Binder design against ribosomal RNA large subunit methyltransferase H

The target is ribosomal RNA large subunit methyltransferase H from Synergistales.

Target sequence: MKVRIRVVGAPKTHYYREGMEDYLRRLQKYLPVSLEFVREKSGRSDKARAVREESLNLLDGVPERDHVVLLDVKGQARGSVEFSKWLYRVLGQTRGSLVFCIGGPYGVSRKLIDRADSRISLSSMTLPHEMCLLLLLEQLYRAATIQAGGSYHH

Starting minibinder: SEEEREEIEERAGEMAWEYMKRKTGGINNLANFTSEQLWEFAELVNALAKALKEEAERRRRRR

Modelled complex:
């Protein structure tokens, strides 16, 4: 897939899961997206090790040529039109895949931060991880409809 | 604790979900919410989680 989303932890509640599945289905028509879940390692004993393992797994099988995007509240925020323009410019310029990474509850490793080619923010407020994934999928769908001239974006 | 935190956040999510279903007239798939409704849902989850955490702390201090 040209666009890959890698997330620490799968959605556990039905309304997040159903919403996610709906957006993925809608996206297939416009922008093929693969969604991959990395096992959450956030036990209570060694959080630093959990974060390192999660971050390594997020990058597993991600070659140097891929454009890695880290979702981070401190990343660059864009309005929907600017996000769509950025997305399709990067897709057109990237030799590999565009890989969105969503870390676990305790953050990501230094290696993942250093590897990321872009850091973006969807919201100034901290969100549950299930919400982060859902909102990313909504923004990707919105960006795709903007690019195609659809009426979803208002 | 981590279990207590997860339970509070799950409860907040369920409360917010039930409220939004009623407010939207029965929309039962988050993908059918408008952008404004999605952001309202997110804000409500955060607000409810904060309130439940504060109440749990208040109860501990009264024991």
């Amino acid at each position: 897939m040209k666009v890959r989303i890698r997330v620490v932890g799968a959605p556990k509640t039905h309304y997040y899961r159903e919403g996610m599945e709906d957006y993925l289905r809608r996206l297939q028509k416009y922008l093929p997206v693969s969604l991959e879940f990395v096992r959450e390692k956030s036990g209570r004993s060694d959080k630093a090790r959990a974060v390192r393992e999660e971050s390594l797994n997020l990058l597993d099988g991600v070659p140097e040529r891929d454009h890695v995007v880290l979702l981070d509240v401190k990343g660059q925020a864009r309005g929907s039109v600017e996000f769509s323009k950025w997305l399709y410019r990067v897709l057109g310029q990237t030799r590999g895949s565009l890989v969105f990474c969503i870390g676990g509850p305790y953050g990501v490793s230094r290696k993942l931060i250093d590897r990321a080619d872009s850091r973006i923010s969807l919201s100034s407020m901290t969100l549950p991880h299930e919400m982060c994934l859902l909102l990313l999928l909504e923004q990707l769908y919105r960006a795709a409809t903007i690019q195609a001239g659809g009426s979803y974006h208002h | 604790s981590e279990e207590e935190r997860e339970e509070i956040e799950e409860r907040a999510g369920e409360m917010a979900w039930e409220y939004m279903k009623r407010k939207t007239g029965g929309i039962n798939n988050l993908a059918n919410f408008t952008s404004e409704q999605l952001w309202e849902f997110a804000e409500l989850v955060n607000a409810l989680a904060k309130a439940l955490k504060e109440e749990a702390e208040r109860r501990r201090r009264r024991r």

All structures and binding outcomes here are computed, and none is measured.

1. E9→Y/G13→S ranks higher than the starting binder. In helix 1, E9 has no lasting target contact, whereas tyrosine rests against target P128. Glycine's backbone hydrogen bond to target Y15 gives way to serine packing against target Y15 and Y16 and hydrogen-bonding to Y16, while binder F41 loses target Y15. Either replacement may help by covering unused surface. This design becomes the parent.

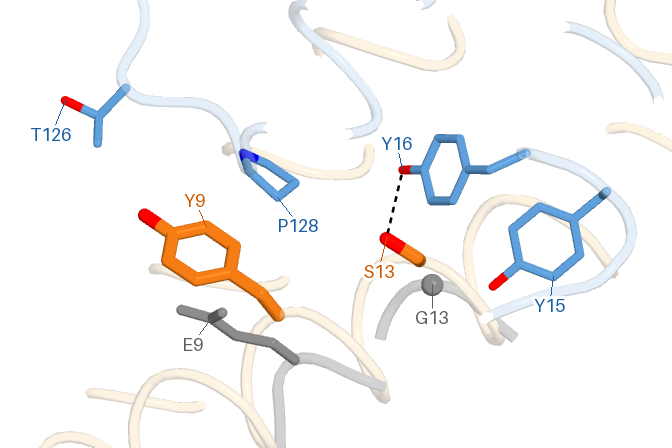
G13→S and E9→Y near target Y15, Y16 and P128, with old side chains gray, new ones orange and target residues blue. Each close-up shows one of several predicted models, with close polar atoms joined by dashes; the text counts only contacts that most of the models share.

2. E10→D/A42→Y is inferior by the score, and the parent stays. E10 only grazes target T13 and Y15, while aspartate sits near the like charge of target E130. In helix 2, tyrosine keeps alanine's contact with target M131 and adds L135. Repulsion, crowding by the ring, or both may outweigh the added packing.

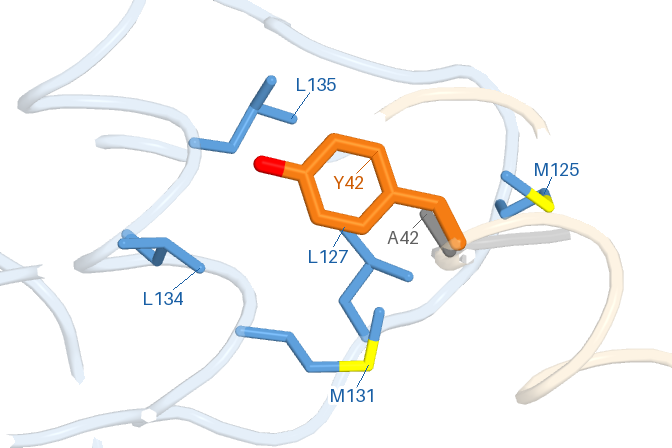
A42→Y among target L127, M131 and L135.

3. A31→G/F33→Y ranks far lower. In the parent's loop, A31 lies against target D22 and Y23, its backbone hydrogen-bonded to target R26, and F33 brushes target Y23. The variant cannot be placed reliably, so its contacts are unknown. Glycine may loosen the loop, or the added hydroxyl may fit poorly.

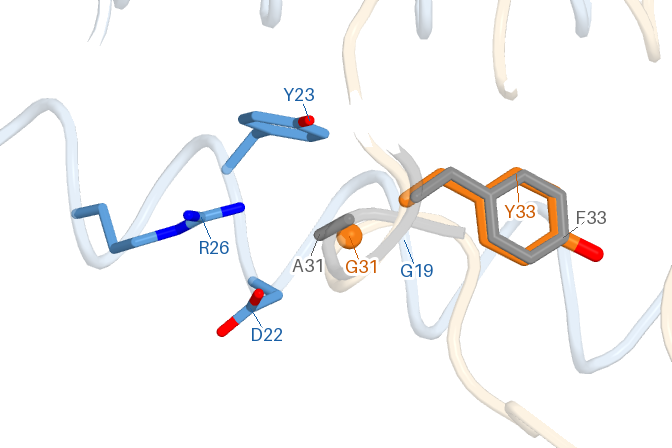
A31→G and F33→Y beside target D22, Y23 and R26.

4. E14→D/E43→Q ranks about level with the parent, which is retained. In helix 1, aspartate preserves the backbone and side-chain hydrogen bonds to target Y15. In helix 2, glutamine meets target M125 as glutamate does, suggesting that this contact needs no charge.

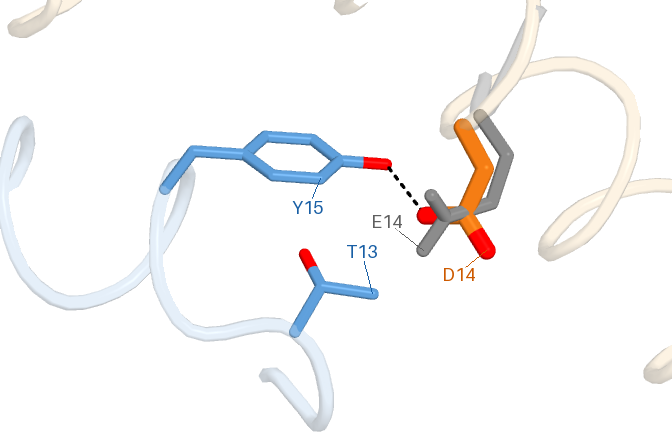
E14→D beside target T13 and Y15.

5. With Y9→M/W39→I, the design is less likely to bind, by the model. Methionine still covers target P128. In helix 2, however, W39 spans target S123, M125 and L135, and isoleucine scarcely reaches L135. Losing the broad ring is a plausible cost, and new contacts elsewhere, including a salt bridge from binder R5 to target E40, do not rescue the design.

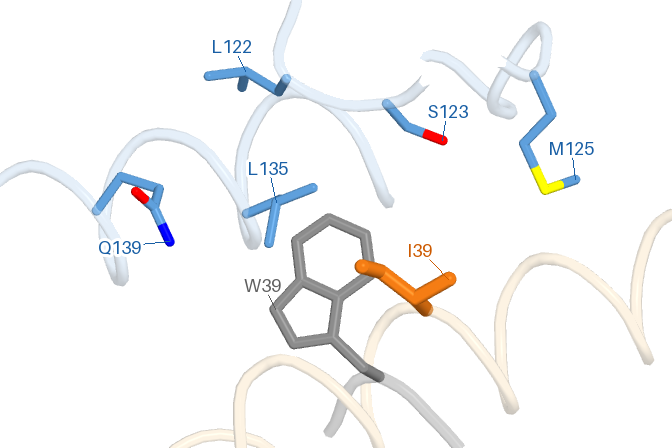
W39→I near target S123, M125 and L135.

6. N29→Q/S35→T ranks lower. Loop residue N29 hydrogen-bonds to target D22, while the longer glutamine leans on target E18 instead. In helix 2, threonine keeps serine's hydrogen bond to target R142, bonds to target E138 as well and packs against both. The lost D22 bond may matter more than these gains, or threonine's branch may fit awkwardly.

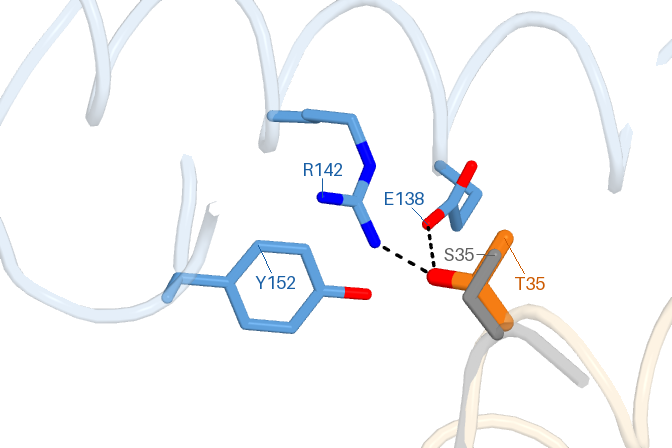
S35→T facing target E138, R142 and Y152.

7. E6→L/F41→L is far inferior by the score. The parent's E6, in helix 1, forms a salt bridge with target K12, though it also lies near target E40. Its F41, in helix 2, sits against target Y16 and M131. No dependable structure emerges for the variant, and losing either the charge pair or the aromatic ring could be responsible.

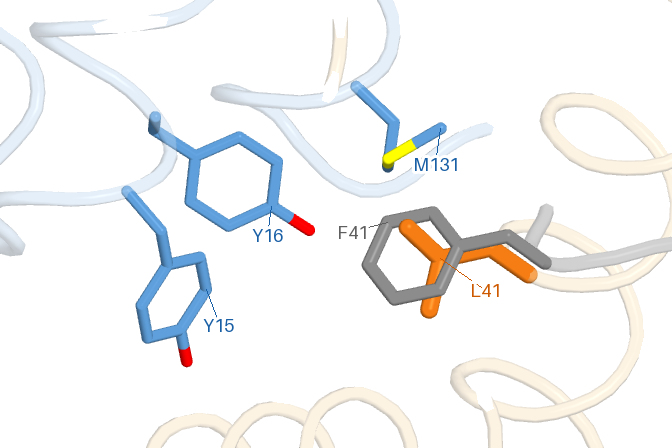
F41→L near target Y15, Y16 and M131.

8. E14→I/A42→D makes binding much less likely, by the model, and leaves the binder's placement uncertain. Isoleucine cannot reproduce the side-chain hydrogen bond from E14 to target Y15. Aspartate puts a charge where A42 meets the nonpolar target M131, which is probably costly to bury.

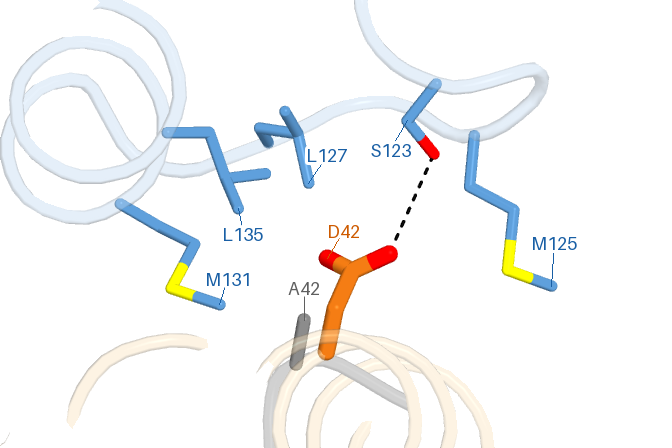
A42→D among target M125, L127, M131 and L135.

9. Y9→Q/L30→F ranks far below the parent. Glutamine removes the ring that covers target P128. Phenylalanine brings a larger, stiffer group to the loop site where L30 nestles against target Y15, Y16 and L134. Crowding there is possible, but the modelled complex is too uncertain to show it.

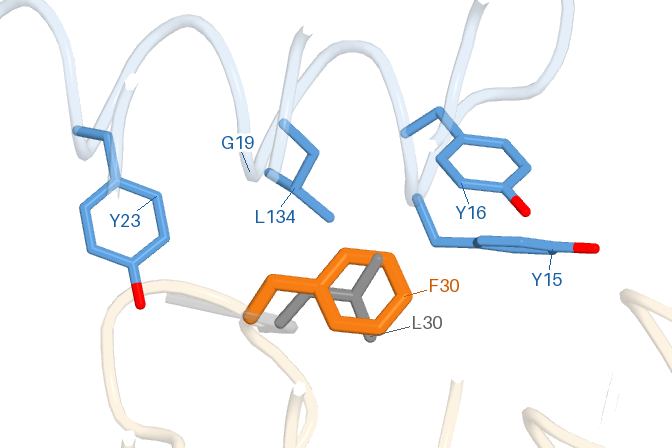
L30→F beside target Y15, Y16 and L134.

10. W17→Y/N46→A is superior by the score. In helix 1, tyrosine retains tryptophan's contact with target Y15 and also reaches target H14. In helix 2, alanine touches target M125 as asparagine does. The gain may come from the wider aromatic contact or from a small nonpolar group suiting the methionine. Both replacements pass into the parent.

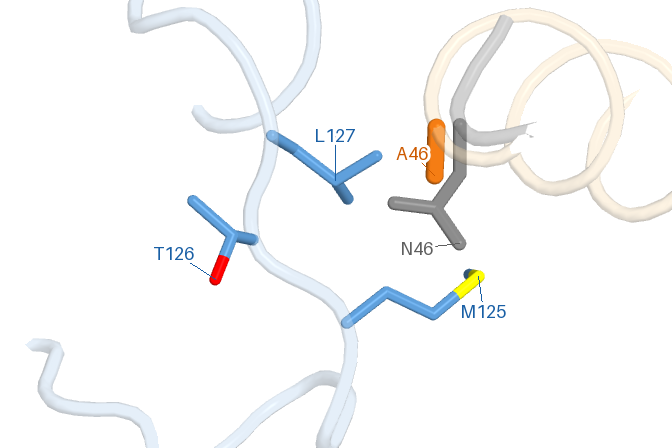
N46→A next to target M125, T126 and L127.

11. R5→K/W39→Y ranks lower. In helix 1, R5 touches target P105, whereas lysine meets target Y106 and approaches the like charge of target K47. Tyrosine holds none of W39's contacts with target S123, M125 and L135, and binder L38 loses target M131. As in design 5, tryptophan seems to suit this patch, although neither design isolates it.

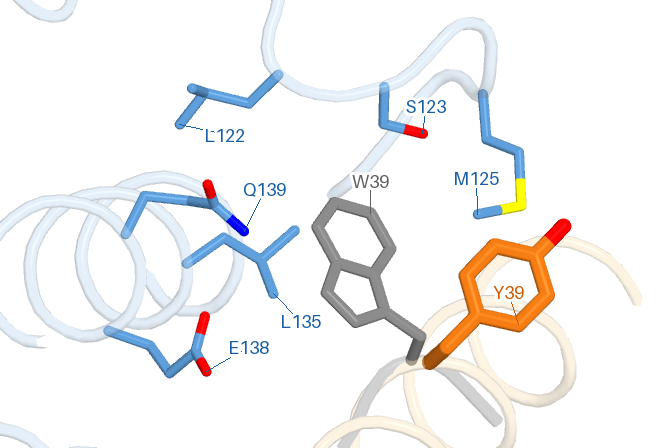
W39→Y near target S123, M125 and L135.

12. S13→M/S35→K is much less likely to bind, by the model. Methionine packs against target Y16 and E130 and makes a backbone hydrogen bond to target Y15, but serine's bond to Y16 is gone. Lysine trades S35's hydrogen bond to target R142 for packing that brings positive charges together. Binder Y17 also loses target H14. Both sites appear to prefer a small hydrogen-bonding side chain.

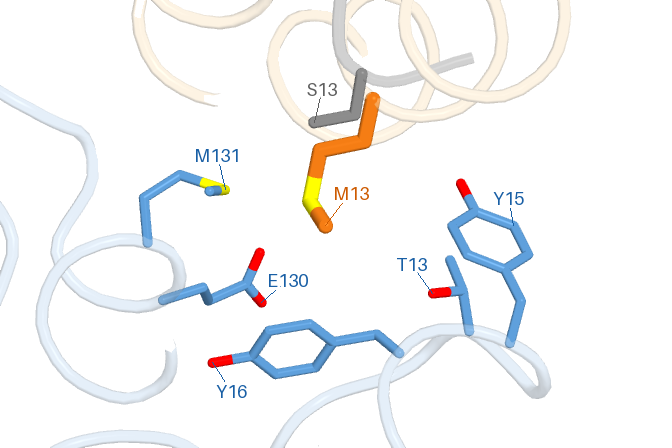
S13→M among target Y15, Y16 and E130.

13. E2→D/F41→L ranks far lower, with no trustworthy bound arrangement. The parent's E2, in helix 1, hydrogen-bonds to target S42 and the G43 backbone and lies against target Y106, a reach that aspartate may lack. F41→L is shared with design 7, which points toward the loss of its ring from target Y16 and M131 without proving it.

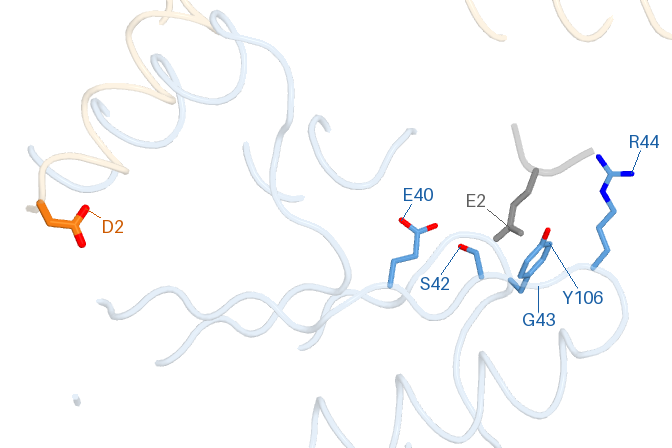
E2→D near target S42, G43 and Y106, with the variant overlaid on the parent's pose.

14. L30→H/S35→M is greatly inferior by the score. The more polar histidine gives up leucine's packing against target Y15, Y16 and L134. Methionine lies along target E138, R142 and Y152 but lacks serine's hydrogen bond. Among other shifts, binder N29 loses target D22 and binder Y17 loses target H14, suggesting a less securely seated loop and helix 1.

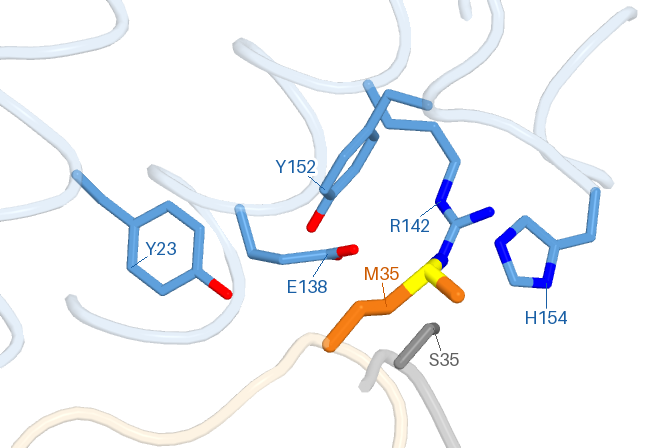
S35→M beside target E138, R142 and Y152.

15. Y17→L/A42→V ranks much lower. Leucine keeps target Y15 but loses H14. Valine extends alanine's contact with target M131 to L127 and L135. Although some other contacts form, binder L38 and F41 lose target M131, and binder W39 loses target M125. The branched valine may be pushing its neighbours off the surface, and the missing ring at 17 may also count.

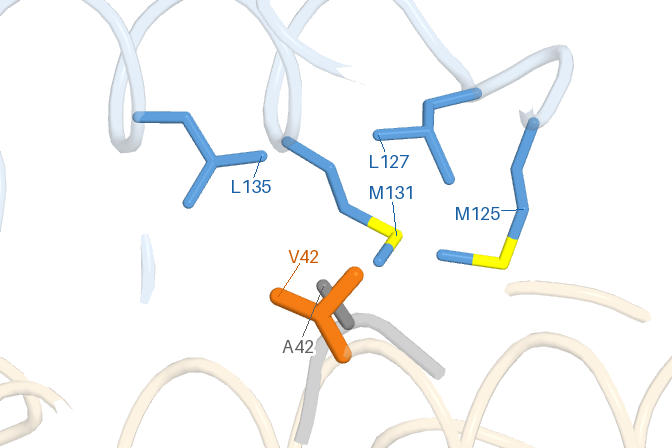
A42→V among target M125, L127, M131 and L135.

16. N28→S/L30→P is more likely to bind, by the model. Loop position 28 stays peripheral, skimming target E18 and now Y15. Proline keeps leucine's contacts with target Y15 and L134 but not Y16. Binder E14 gains a hydrogen bond to target Y15 and binder N29 gains packing against target E18, while binder L38 loses target M131. Proline may stiffen the loop in a suitable shape, though serine's share is unknown. This design becomes the parent.

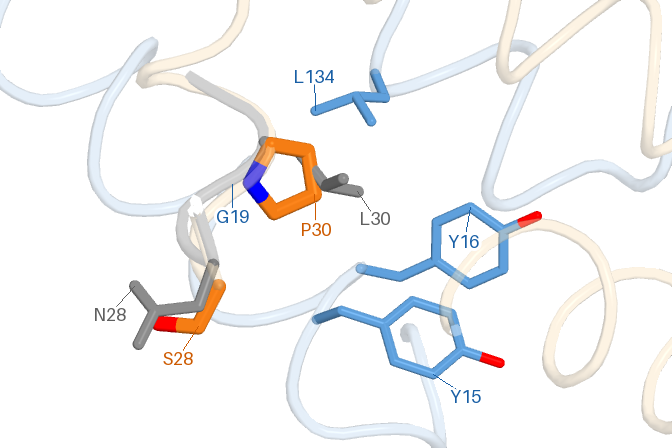
L30→P and N28→S near target Y15, Y16 and L134.

17. S1→G/E6→K leaves the ranking essentially unchanged, and the parent stays. Glycine drops the terminal serine's faint contact with target Y106. Lysine exchanges E6's salt bridge to target K12 for a bridge to target E40. With opposite target charges close by, position 6 can apparently pair either way.

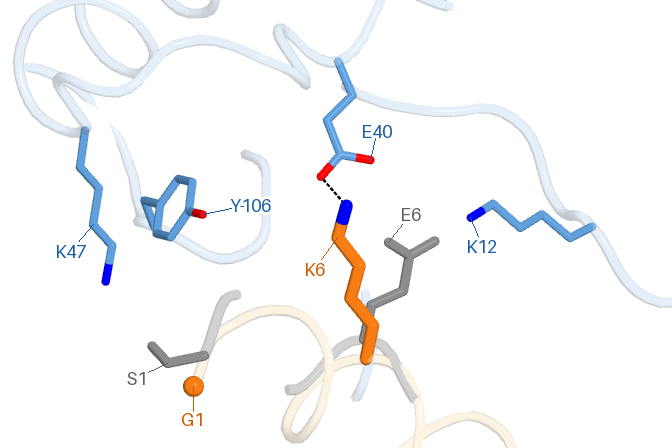
E6→K and S1→G near target K12, E40 and Y106.

The best overall is design 16, which ranks far higher than the start and carries E9→Y/G13→S/W17→Y/N28→S/L30→P/N46→A.

Final sequence: SEEEREEIYERASEMAYEYMKRKTGGISNPANFTSEQLWEFAELVAALAKALKEEAERRRRRR

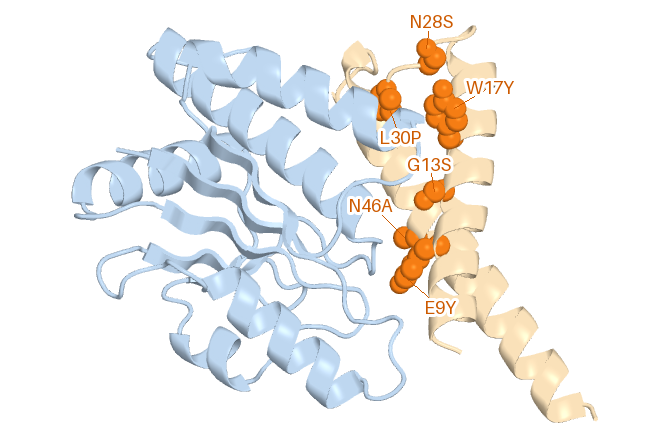
The whole final complex, with the target pale blue, the binder pale orange and side chains that differ from the start as orange spheres.

The predictions favor a binder that covers the target's nonpolar surface with closely fitted side chains, although paired replacements make each single preference an inference. On helix 2, they favor tryptophan at 39 against target M125 and L135, phenylalanine at 41 against target Y15, Y16 and M131, and small alanines at 42 and 46. On helix 1, they favor tyrosines at 9 and 17, over target P128 and H14 respectively, and serine at 13 bonded to target Y16. In the loop, they favor a compact nonpolar residue at 30, with proline in the best design, followed by alanine.

Around this core, the favored design keeps hydrogen bonds from binder E2 to target S42, N29 to target D22, N32 to target R26, and S35 to target E138 and R142. Binder position 6 tolerates either charge, 14 either acid, and 43 a neutral amide. The predictions disfavor smaller side chains at 39 and 41, bulk or charge at 42, phenylalanine or histidine at 30, loss of the rings at 9 and 17, and long side chains at 13 and 35, including a positive one beside target R142.